# Mutating a minibinder against translation initiation factor IF-1

The starting design is a helical, 73-residue minibinder that lies across strands and loops of its target, the bacterial translation initiation factor IF-1.

Target: MSKEDSFEMEGTVADTLPNTMFRVELENGHVVTAHISGKMRKNYIRILTGDKVRVELTPYDLSKGRITYRAR

Starting design: SRAARERRAIQAYMREVISSGLRISKNAPPSAADWERARYLSARKHPEGGRIVLRRLRRARRRAAGLPPDPDD

A model of the two together, with the target as the first chain:
Amino acid sequence: MSKEDSFEMEGTVADTLPNTMFRVELENGHVVTAHISGKMRKNYIRILTGDKVRVELTPYDLSKGRITYRAR
Amino acid sequence: SRAARERRAIQAYMREVISSGLRISKNAPPSAADWERARYLSARKHPEGGRIVLRRLRRARRRAAGLPPDPDD
């Protein structure tokens, strides 16, 4: 599974949304809708408002992202 | 290493793209046109990352449109 088309940014979870989605405000103020990675889901990682997270985005759609890490 | 340098270049470019798009849109959600302008302007500040990202974006768009890969170059 290739990651060559993605990049990461840090952010803070602003809201929880339906269907295991989250609104995340990135370090520069940009807001994305993100889901957690499959690995985090399999490990039962819970994401709460205020959590610091790392989000993977692609240059193709900057409104969406994937949470790959939760700081704690 | 070369991979780590490229990763840093992409990161710097994309950070500038996002910042530029937010400035262009004046904090409204940036439109597709705002993002295109941001990508163009940001490649002037970050030419290595811009070259890499814009080439990859063009390749992805061609693939999605069913076009053949770019010729060598």

Binder helix 1 covers target Phe7 and His30, with binder Arg15 forming a salt bridge to target Glu27. Helix 2 sets Trp35 against target His30 and Leu62, while helix 3 reaches target Glu4, Pro59 and Tyr60. All structures and binding changes here are computed, not measured. Mutations are always in the binder.

## Design 1

Problem. Ile18 in helix 1 rests against target Phe7 and His30, and Arg56 in helix 3 hydrogen-bonds to the backbone of target Glu4. Is binding lost with Ile18→Phe + Arg56→Pro?

Solution. Yes, predicted binding declines sharply, and no reliable pose emerges. Proline may break helix 3, or phenylalanine may crowd the interface.

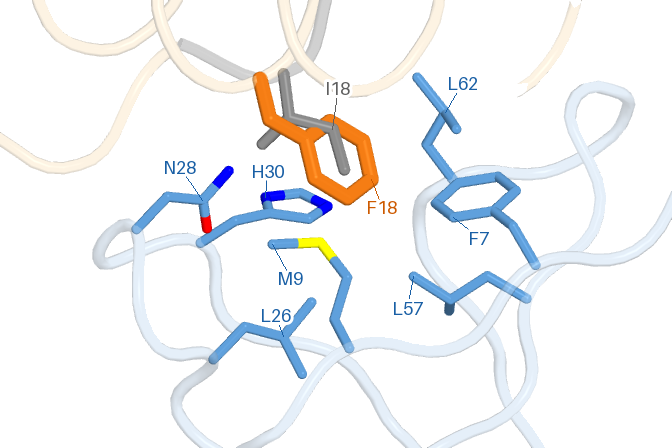
Ile18→Phe near target Phe7 and His30, with the old side chain gray, the new one orange and target residues blue. Each close-up shows one of several predicted models, with close polar atoms joined by dashes; the description keeps to bonds found in a majority of the models.

## Design 2

Problem. Met14 in helix 1 touches target Phe7, Pro59 and Leu62, and Ala60 in helix 3 touches target Tyr60. Does Met14→Trp + Ala60→Ser leave binding unchanged?

Solution. Yes, predicted binding is essentially unchanged, so the starting design stays. Trp14 still meets target Phe7 and Pro59, Ser60 hydrogen-bonds to target Asp5, and binder Arg63 pairs with target Glu4. Target Pro59 trades binder Arg39 and Val53 for Leu57. Gains and losses may cancel.

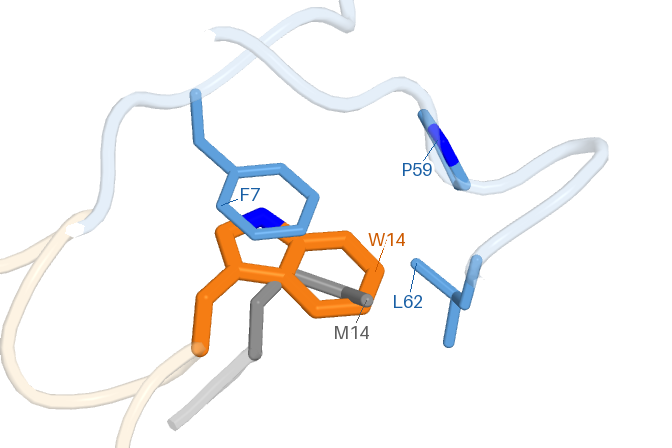
Met14→Trp beside target Phe7, Pro59 and Leu62.

## Design 3

Problem. In helix 1, Ser19 grazes target Asn28, while Ser20 and Gly21 make no lasting contact. Does Ser19→Asp + Ser20→Val + Gly21→Ala make a weaker binder?

Solution. Yes, a much weaker one in the prediction, with no dependable pose. The old contacts do not explain this, though replacing Ser20 or Gly21 might disturb the local backbone.

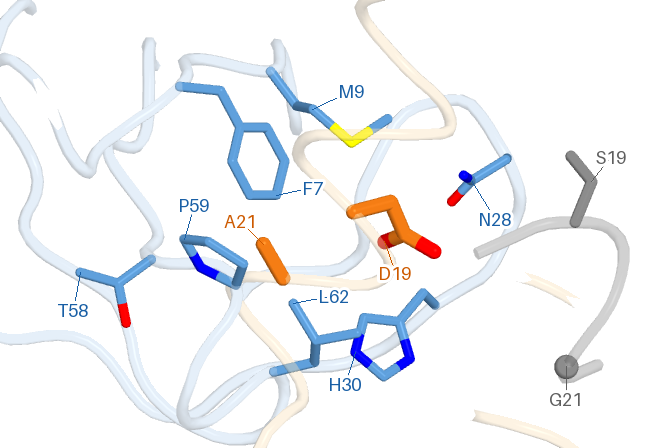
Ser19→Asp + Gly21→Ala laid onto the earlier pose, near target Asn28 and His30.

## Design 4

Problem. Leu22 in helix 1 lies against target Asn28 and His30, and Arg39 in helix 2 hydrogen-bonds to the backbone of target Pro59. Would adopting Leu22→His + Arg39→Phe improve binding?

Solution. Yes, a large predicted improvement, and both mutations carry forward. His22 touches and hydrogen-bonds to target His30, Phe39 covers target Pro59 and Leu62, and binder Leu57 now reaches that proline too. An aromatic ring plausibly suits this nonpolar patch better than a charge, although neither mutation is tested alone.

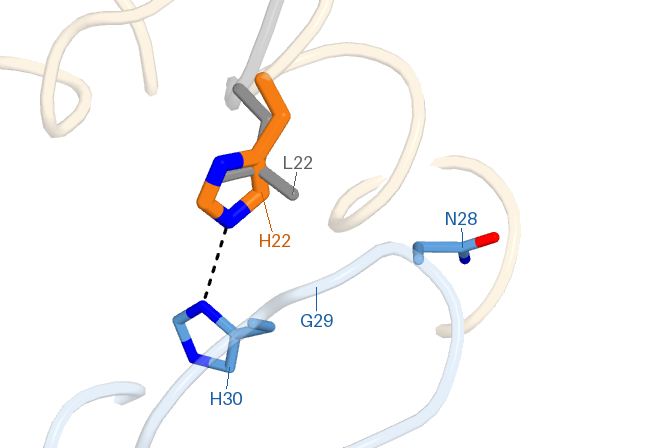
Leu22→His beside target Asn28, Gly29 and His30.

## Design 5

Problem. Ile10 in helix 1 skims target Glu4, Ser6 and Phe7. Ile18 meets target Phe7, Met9 and His30, and Phe39 covers target Pro59 and Leu62. Does Ile10→Val + Ile18→Val + Phe39→Trp outperform the best design so far?

Solution. No, it is predicted to underperform badly. Val10 loses contact, Val18 loses target Phe7, and Trp39 only brushes target Pro59. The valines may be too short, and tryptophan too bulky to settle in.

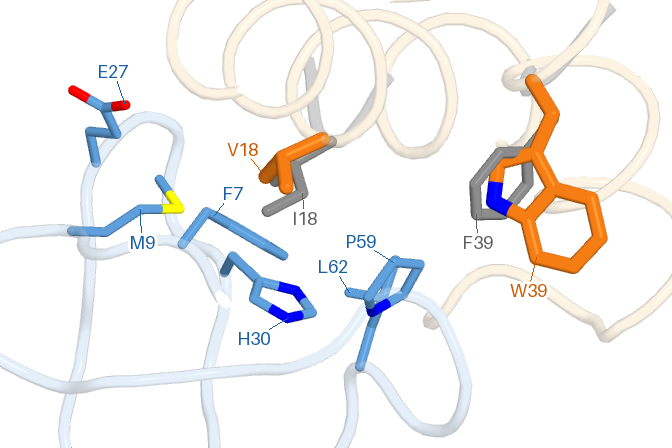
Ile18→Val + Phe39→Trp with target Phe7, His30, Pro59 and Leu62.

## Design 6

Problem. Ser19 hydrogen-bonds to target Asn28, and His22 to target His30. Does Ser19→Arg + His22→Leu leave binding unchanged?

Solution. Yes, modelled binding stays about level, and neither mutation is kept. Arg19 finds no steady partner, while Leu22 lies against target Asn28 and His30. Either the two hydrogen bonds add little or leucine's packing offsets their loss.

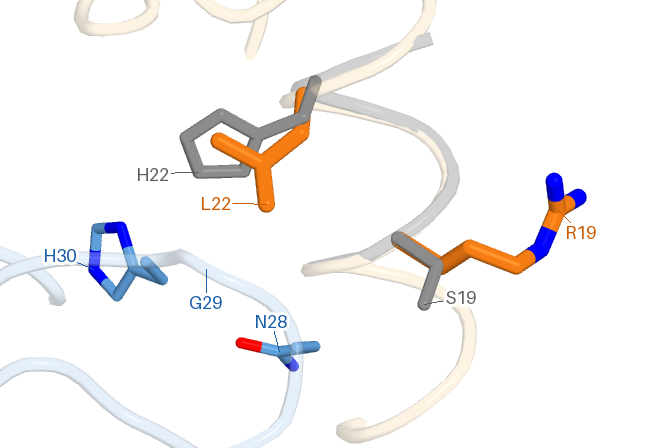
Ser19→Arg + His22→Leu beside target Asn28 and His30.

## Design 7

Problem. Met14 touches target Phe7 and Pro59, and Val53 meets the same proline from helix 3. Might Met14→Val + Val53→Ala weaken the binder?

Solution. Yes, it is predicted to be far weaker and cannot be placed with confidence. Both side chains shrink, probably leaving the surface around target Pro59 poorly covered.

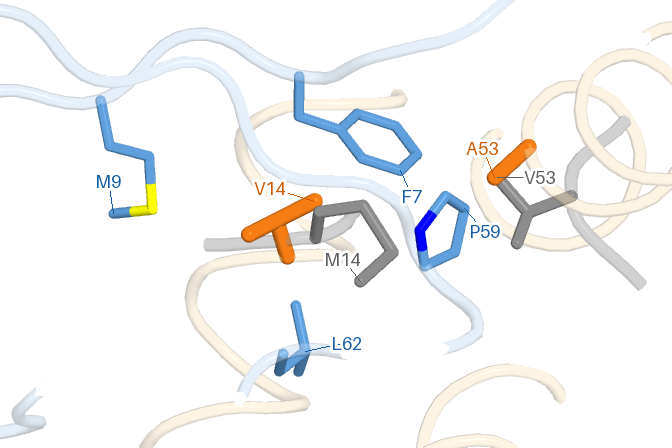
Met14→Val + Val53→Ala near target Phe7 and Pro59.

## Design 8

Problem. Ile18 contacts target Phe7, Met9 and His30, and binder Leu57 in helix 3 contacts target Pro59 and Tyr60. Would switching to Ile18→Pro + Leu57→Tyr improve binding?

Solution. No, it is a major predicted setback, with no trustworthy pose. Proline lacks the backbone amide hydrogen that a helix relies on and may distort helix 1, while tyrosine may not fit leucine's space.

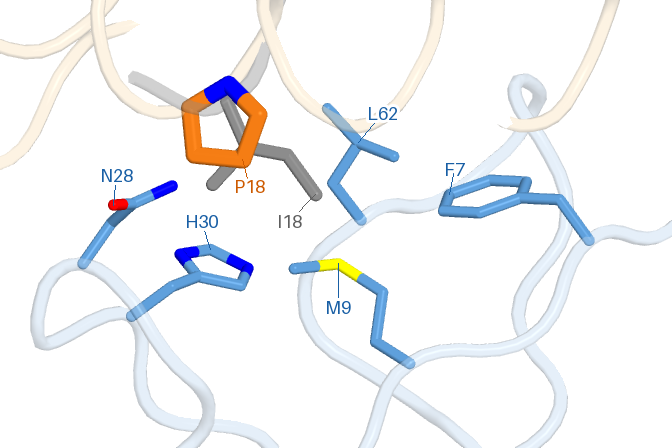
Ile18→Pro laid onto the earlier pose, near target Phe7, Met9 and His30.

## Design 9

Problem. Met14 and Ile18 both touch target Phe7, while Arg56 bonds to the target's Glu4 backbone and forms a salt bridge with its Asp5. Does Met14→Gln + Ile18→Arg + Arg56→Gly outperform the best design so far?

Solution. No, its computed binding falls far short, and its placement is uncertain. Polar groups on a nonpolar patch are probably costly, and glycine can neither form a salt bridge nor support a helix well.

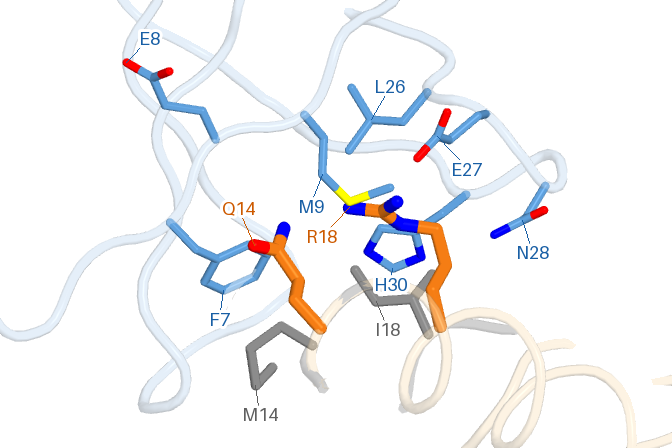
Met14→Gln + Ile18→Arg laid onto the earlier pose, near target Phe7, Met9 and His30.

## Design 10

Problem. In helix 1, Arg7 has no steady contact, Ile18 meets target Phe7, Met9 and His30, and Ser19 hydrogen-bonds to target Asn28. Is binding lost with Arg7→Asn + Ile18→Asn + Ser19→Tyr?

Solution. Yes, predicted binding declines steeply, leaving no convincing pose. Burying a polar amide at position 18 is one likely cost, though the other mutations may contribute.

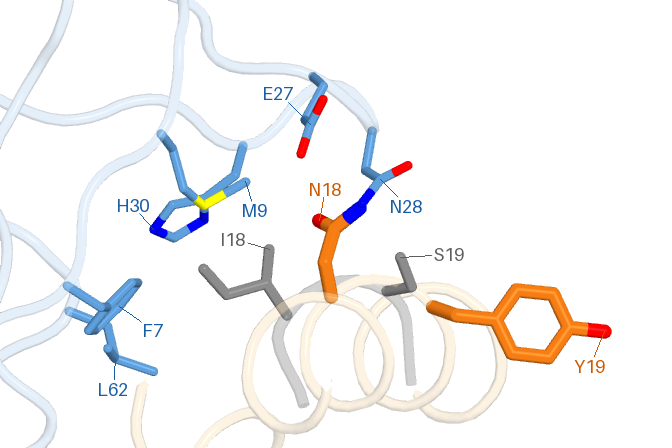
Ile18→Asn + Ser19→Tyr laid onto the earlier pose, near target Phe7, Asn28 and His30.

## Design 11

Problem. Met14 sits against target Phe7 and Pro59, and binder Leu57 against target Pro59 and Tyr60. Does Met14→Glu + Leu57→Ala leave binding unchanged?

Solution. No, expected binding goes far down, with no clear pose. Glutamate brings a charge to a nonpolar surface and alanine has little reach, so either could undo the packing around target Pro59.

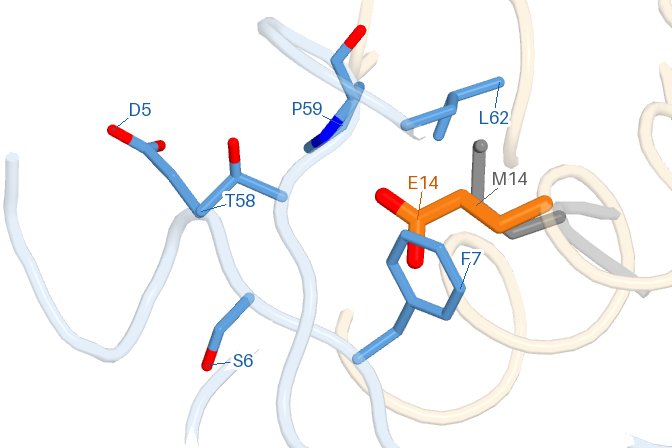
Met14→Glu laid onto the earlier pose, near target Phe7, Pro59 and Leu62.

## Design 12

Problem. Ser19 and His22 hydrogen-bond to target Asn28 and His30 respectively, while Ala32 in helix 2 makes no lasting contact. Does Ser19→Asp + His22→Leu + Ala32→Pro make a weaker binder?

Solution. It is in fact predicted to be stronger, and all three mutations carry forward. Asp19 keeps the hydrogen bond, Leu22 rests on target Asn28 and His30, and Pro32 stays off the interface. Aspartate may be the better hydrogen-bond acceptor, or proline may steady the start of helix 2, but the contacts cannot settle this. Evidently Asp19, also present in design 3, can be tolerated.

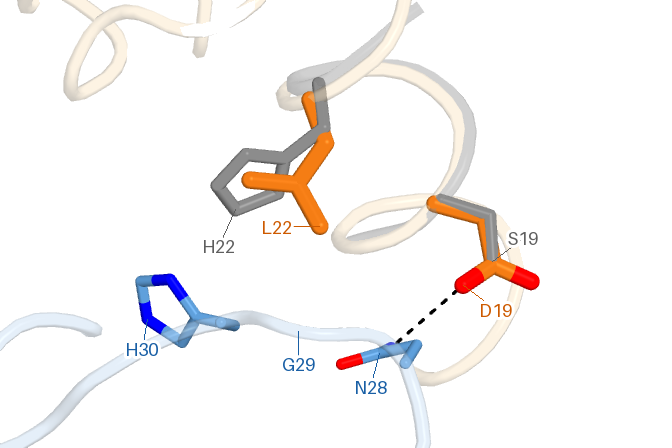
Ser19→Asp + His22→Leu beside target Asn28 and His30.

## Design 13

Problem. Arg15 in helix 1 forms a salt bridge with target Glu27, and binder Leu57 covers target Pro59 and Tyr60. Would adopting Arg15→Tyr + Leu57→Ser improve binding?

Solution. No, the prediction is a severe setback without a reliable pose. Losing a charge pair and a hydrophobic contact together probably loosens two helices' hold on the target.

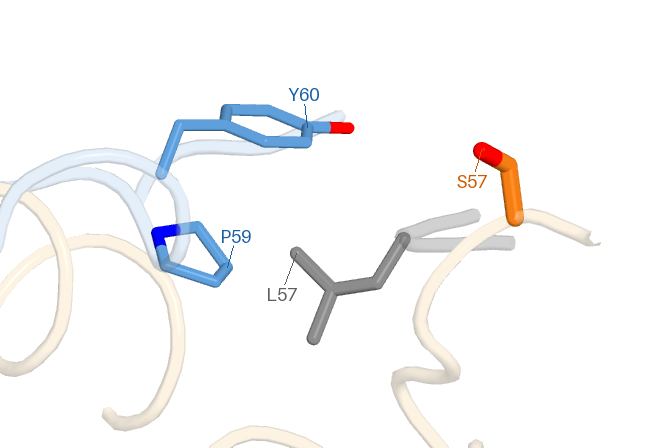
Leu57→Ser laid onto the earlier pose, beside target Pro59 and Tyr60.

## Design 14

Problem. Asp19 hydrogen-bonds to target Asn28, and Phe39 lies over target Pro59 and Leu62. Does Asp19→Thr + Phe39→Trp outperform the best design so far?

Solution. No, it underperforms by a wide predicted margin. Thr19 hardly reaches target Asn28, and Trp39 only skims target Pro59. The same loss of packing in design 5 suggests that tryptophan fits poorly, although it is never tested alone.

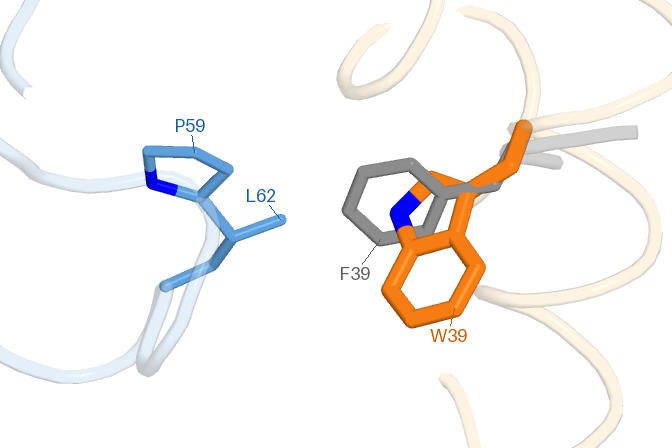
Phe39→Trp beside target Pro59 and Leu62.

## Design 15

Problem. Asp19 bonds to target Asn28, whereas Gly21 in helix 1 and Arg44 in helix 2 have no steady target partner. Is binding lost with Asp19→Arg + Gly21→Ala + Arg44→Leu?

Solution. Yes, modelled binding drops greatly, and the pose is uncertain. Contacts explain little, since design 6 tolerates Arg19. Gly21→Ala also appears in design 3, hinting that the binder's shape depends on this glycine.

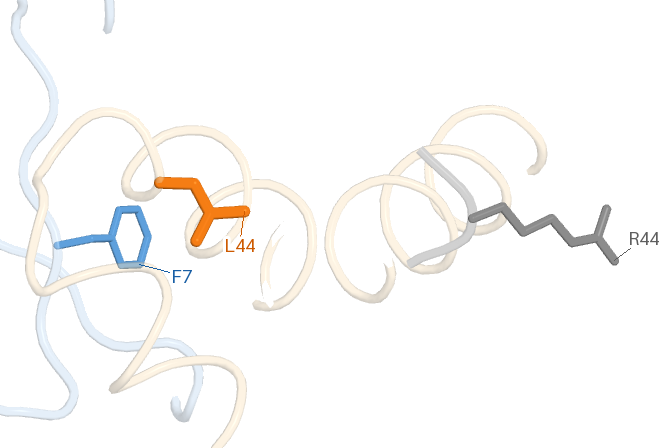
Arg44→Leu laid onto the earlier pose, with target Phe7.

## Design 16

Problem. Phe39 covers target Pro59 and Leu62, while Glu36 in helix 2 and Glu48 in helix 3 make no lasting contact. Does Glu36→Ala + Phe39→Met + Glu48→Val leave binding unchanged?

Solution. No, predicted binding goes down. Met39 keeps target Pro59 but loses Leu62, and Ala36 and Val48 remain off the interface. A flexible chain may cover less than a ring does, though removing two charges could also matter.

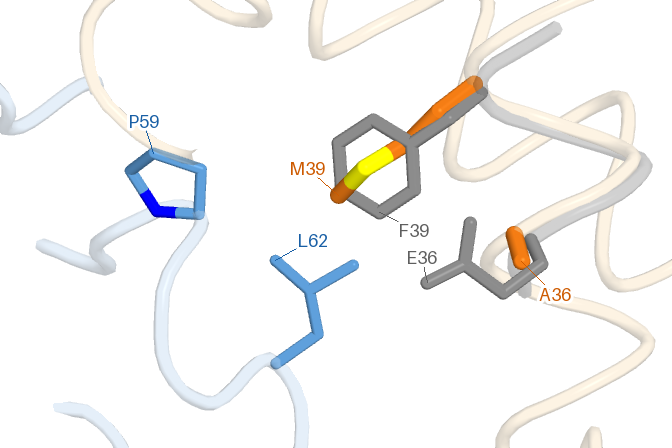
Glu36→Ala + Phe39→Met with target Pro59 and Leu62.

## Design 17

Problem. Gln11 in helix 1 hydrogen-bonds to the backbone of target Glu8, Ile18 meets target Phe7 and His30, and Arg56 holds target Glu4 and Asp5. Might Gln11→Met + Ile18→Pro + Arg56→Ala weaken the binder?

Solution. Yes, it is expected to be much weaker, and no dependable pose appears. Two hydrogen-bonding side chains disappear, and proline probably disrupts helix 1.

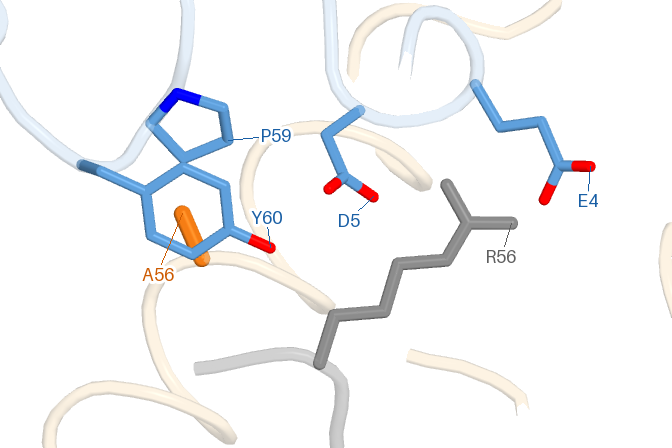
Arg56→Ala laid onto the earlier pose, near target Glu4 and Asp5.

## Design 18

Problem. Met14 touches target Phe7, Pro59 and Leu62, Arg56 holds target Glu4 and Asp5, and Ala60 meets target Tyr60. Would switching to Met14→Leu + Arg56→Asn + Ala60→Phe improve binding?

Solution. No, it is a large computed setback. Leu14 misses target Leu62, Asn56 offers target Asp5 a hydrogen bond in place of the salt bridge, and Phe60 touches target Met1 and Tyr60. Binder Arg15 reaches target Phe7 and replaces binder Gln11 at the backbone of target Glu8. The new contacts apparently fail to repay those lost.

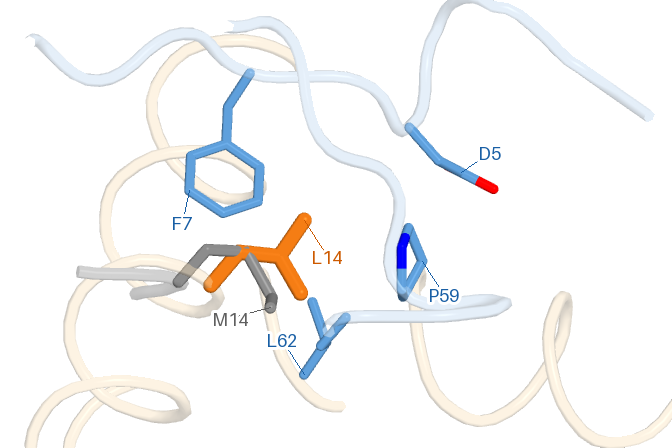
Met14→Leu beside target Phe7, Pro59 and Leu62.

## What IF-1 wants from a binder

Design 12 is the best overall, with a confidently modelled interface and far better predicted binding than the start. Its net mutations are Ser19→Asp + Ala32→Pro + Arg39→Phe.

Final design: SRAARERRAIQAYMREVIDSGLRISKNAPPSPADWERAFYLSARKHPEGGRIVLRRLRRARRRAAGLPPDPDD

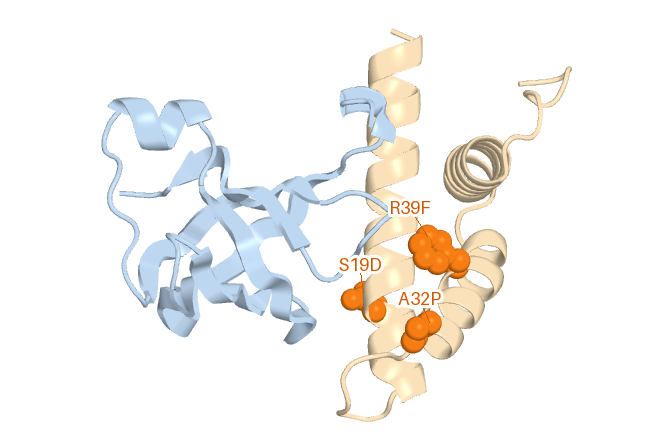
The final complex, with the target pale blue, the binder pale orange and side chains that differ from the start as orange spheres.

Because mutations come in groups, preferences at single positions are inferences. The predictions favor hydrophobic cover over target Phe7, His30, Pro59, Tyr60 and Leu62, supplied by binder Met14, Ile18, Leu22, Trp35, Phe39, Val53, Leu57 and Ala60. Phenylalanine appears best of the residues tried at 39, and isoleucine at 18. Position 14 seems to want a long nonpolar side chain, with tryptophan tolerated, while 22 accepts leucine or histidine.

Around this core, the predictions favor polar partners: Gln11 for the backbone of target Glu8, Arg15 for target Glu27, Asp19 for target Asn28, and Arg56 for target Glu4 and Asp5. They disfavor designs that shrink the core or make it polar, put tryptophan at 39, replace Gly21, or place proline in the middle of a contacting helix.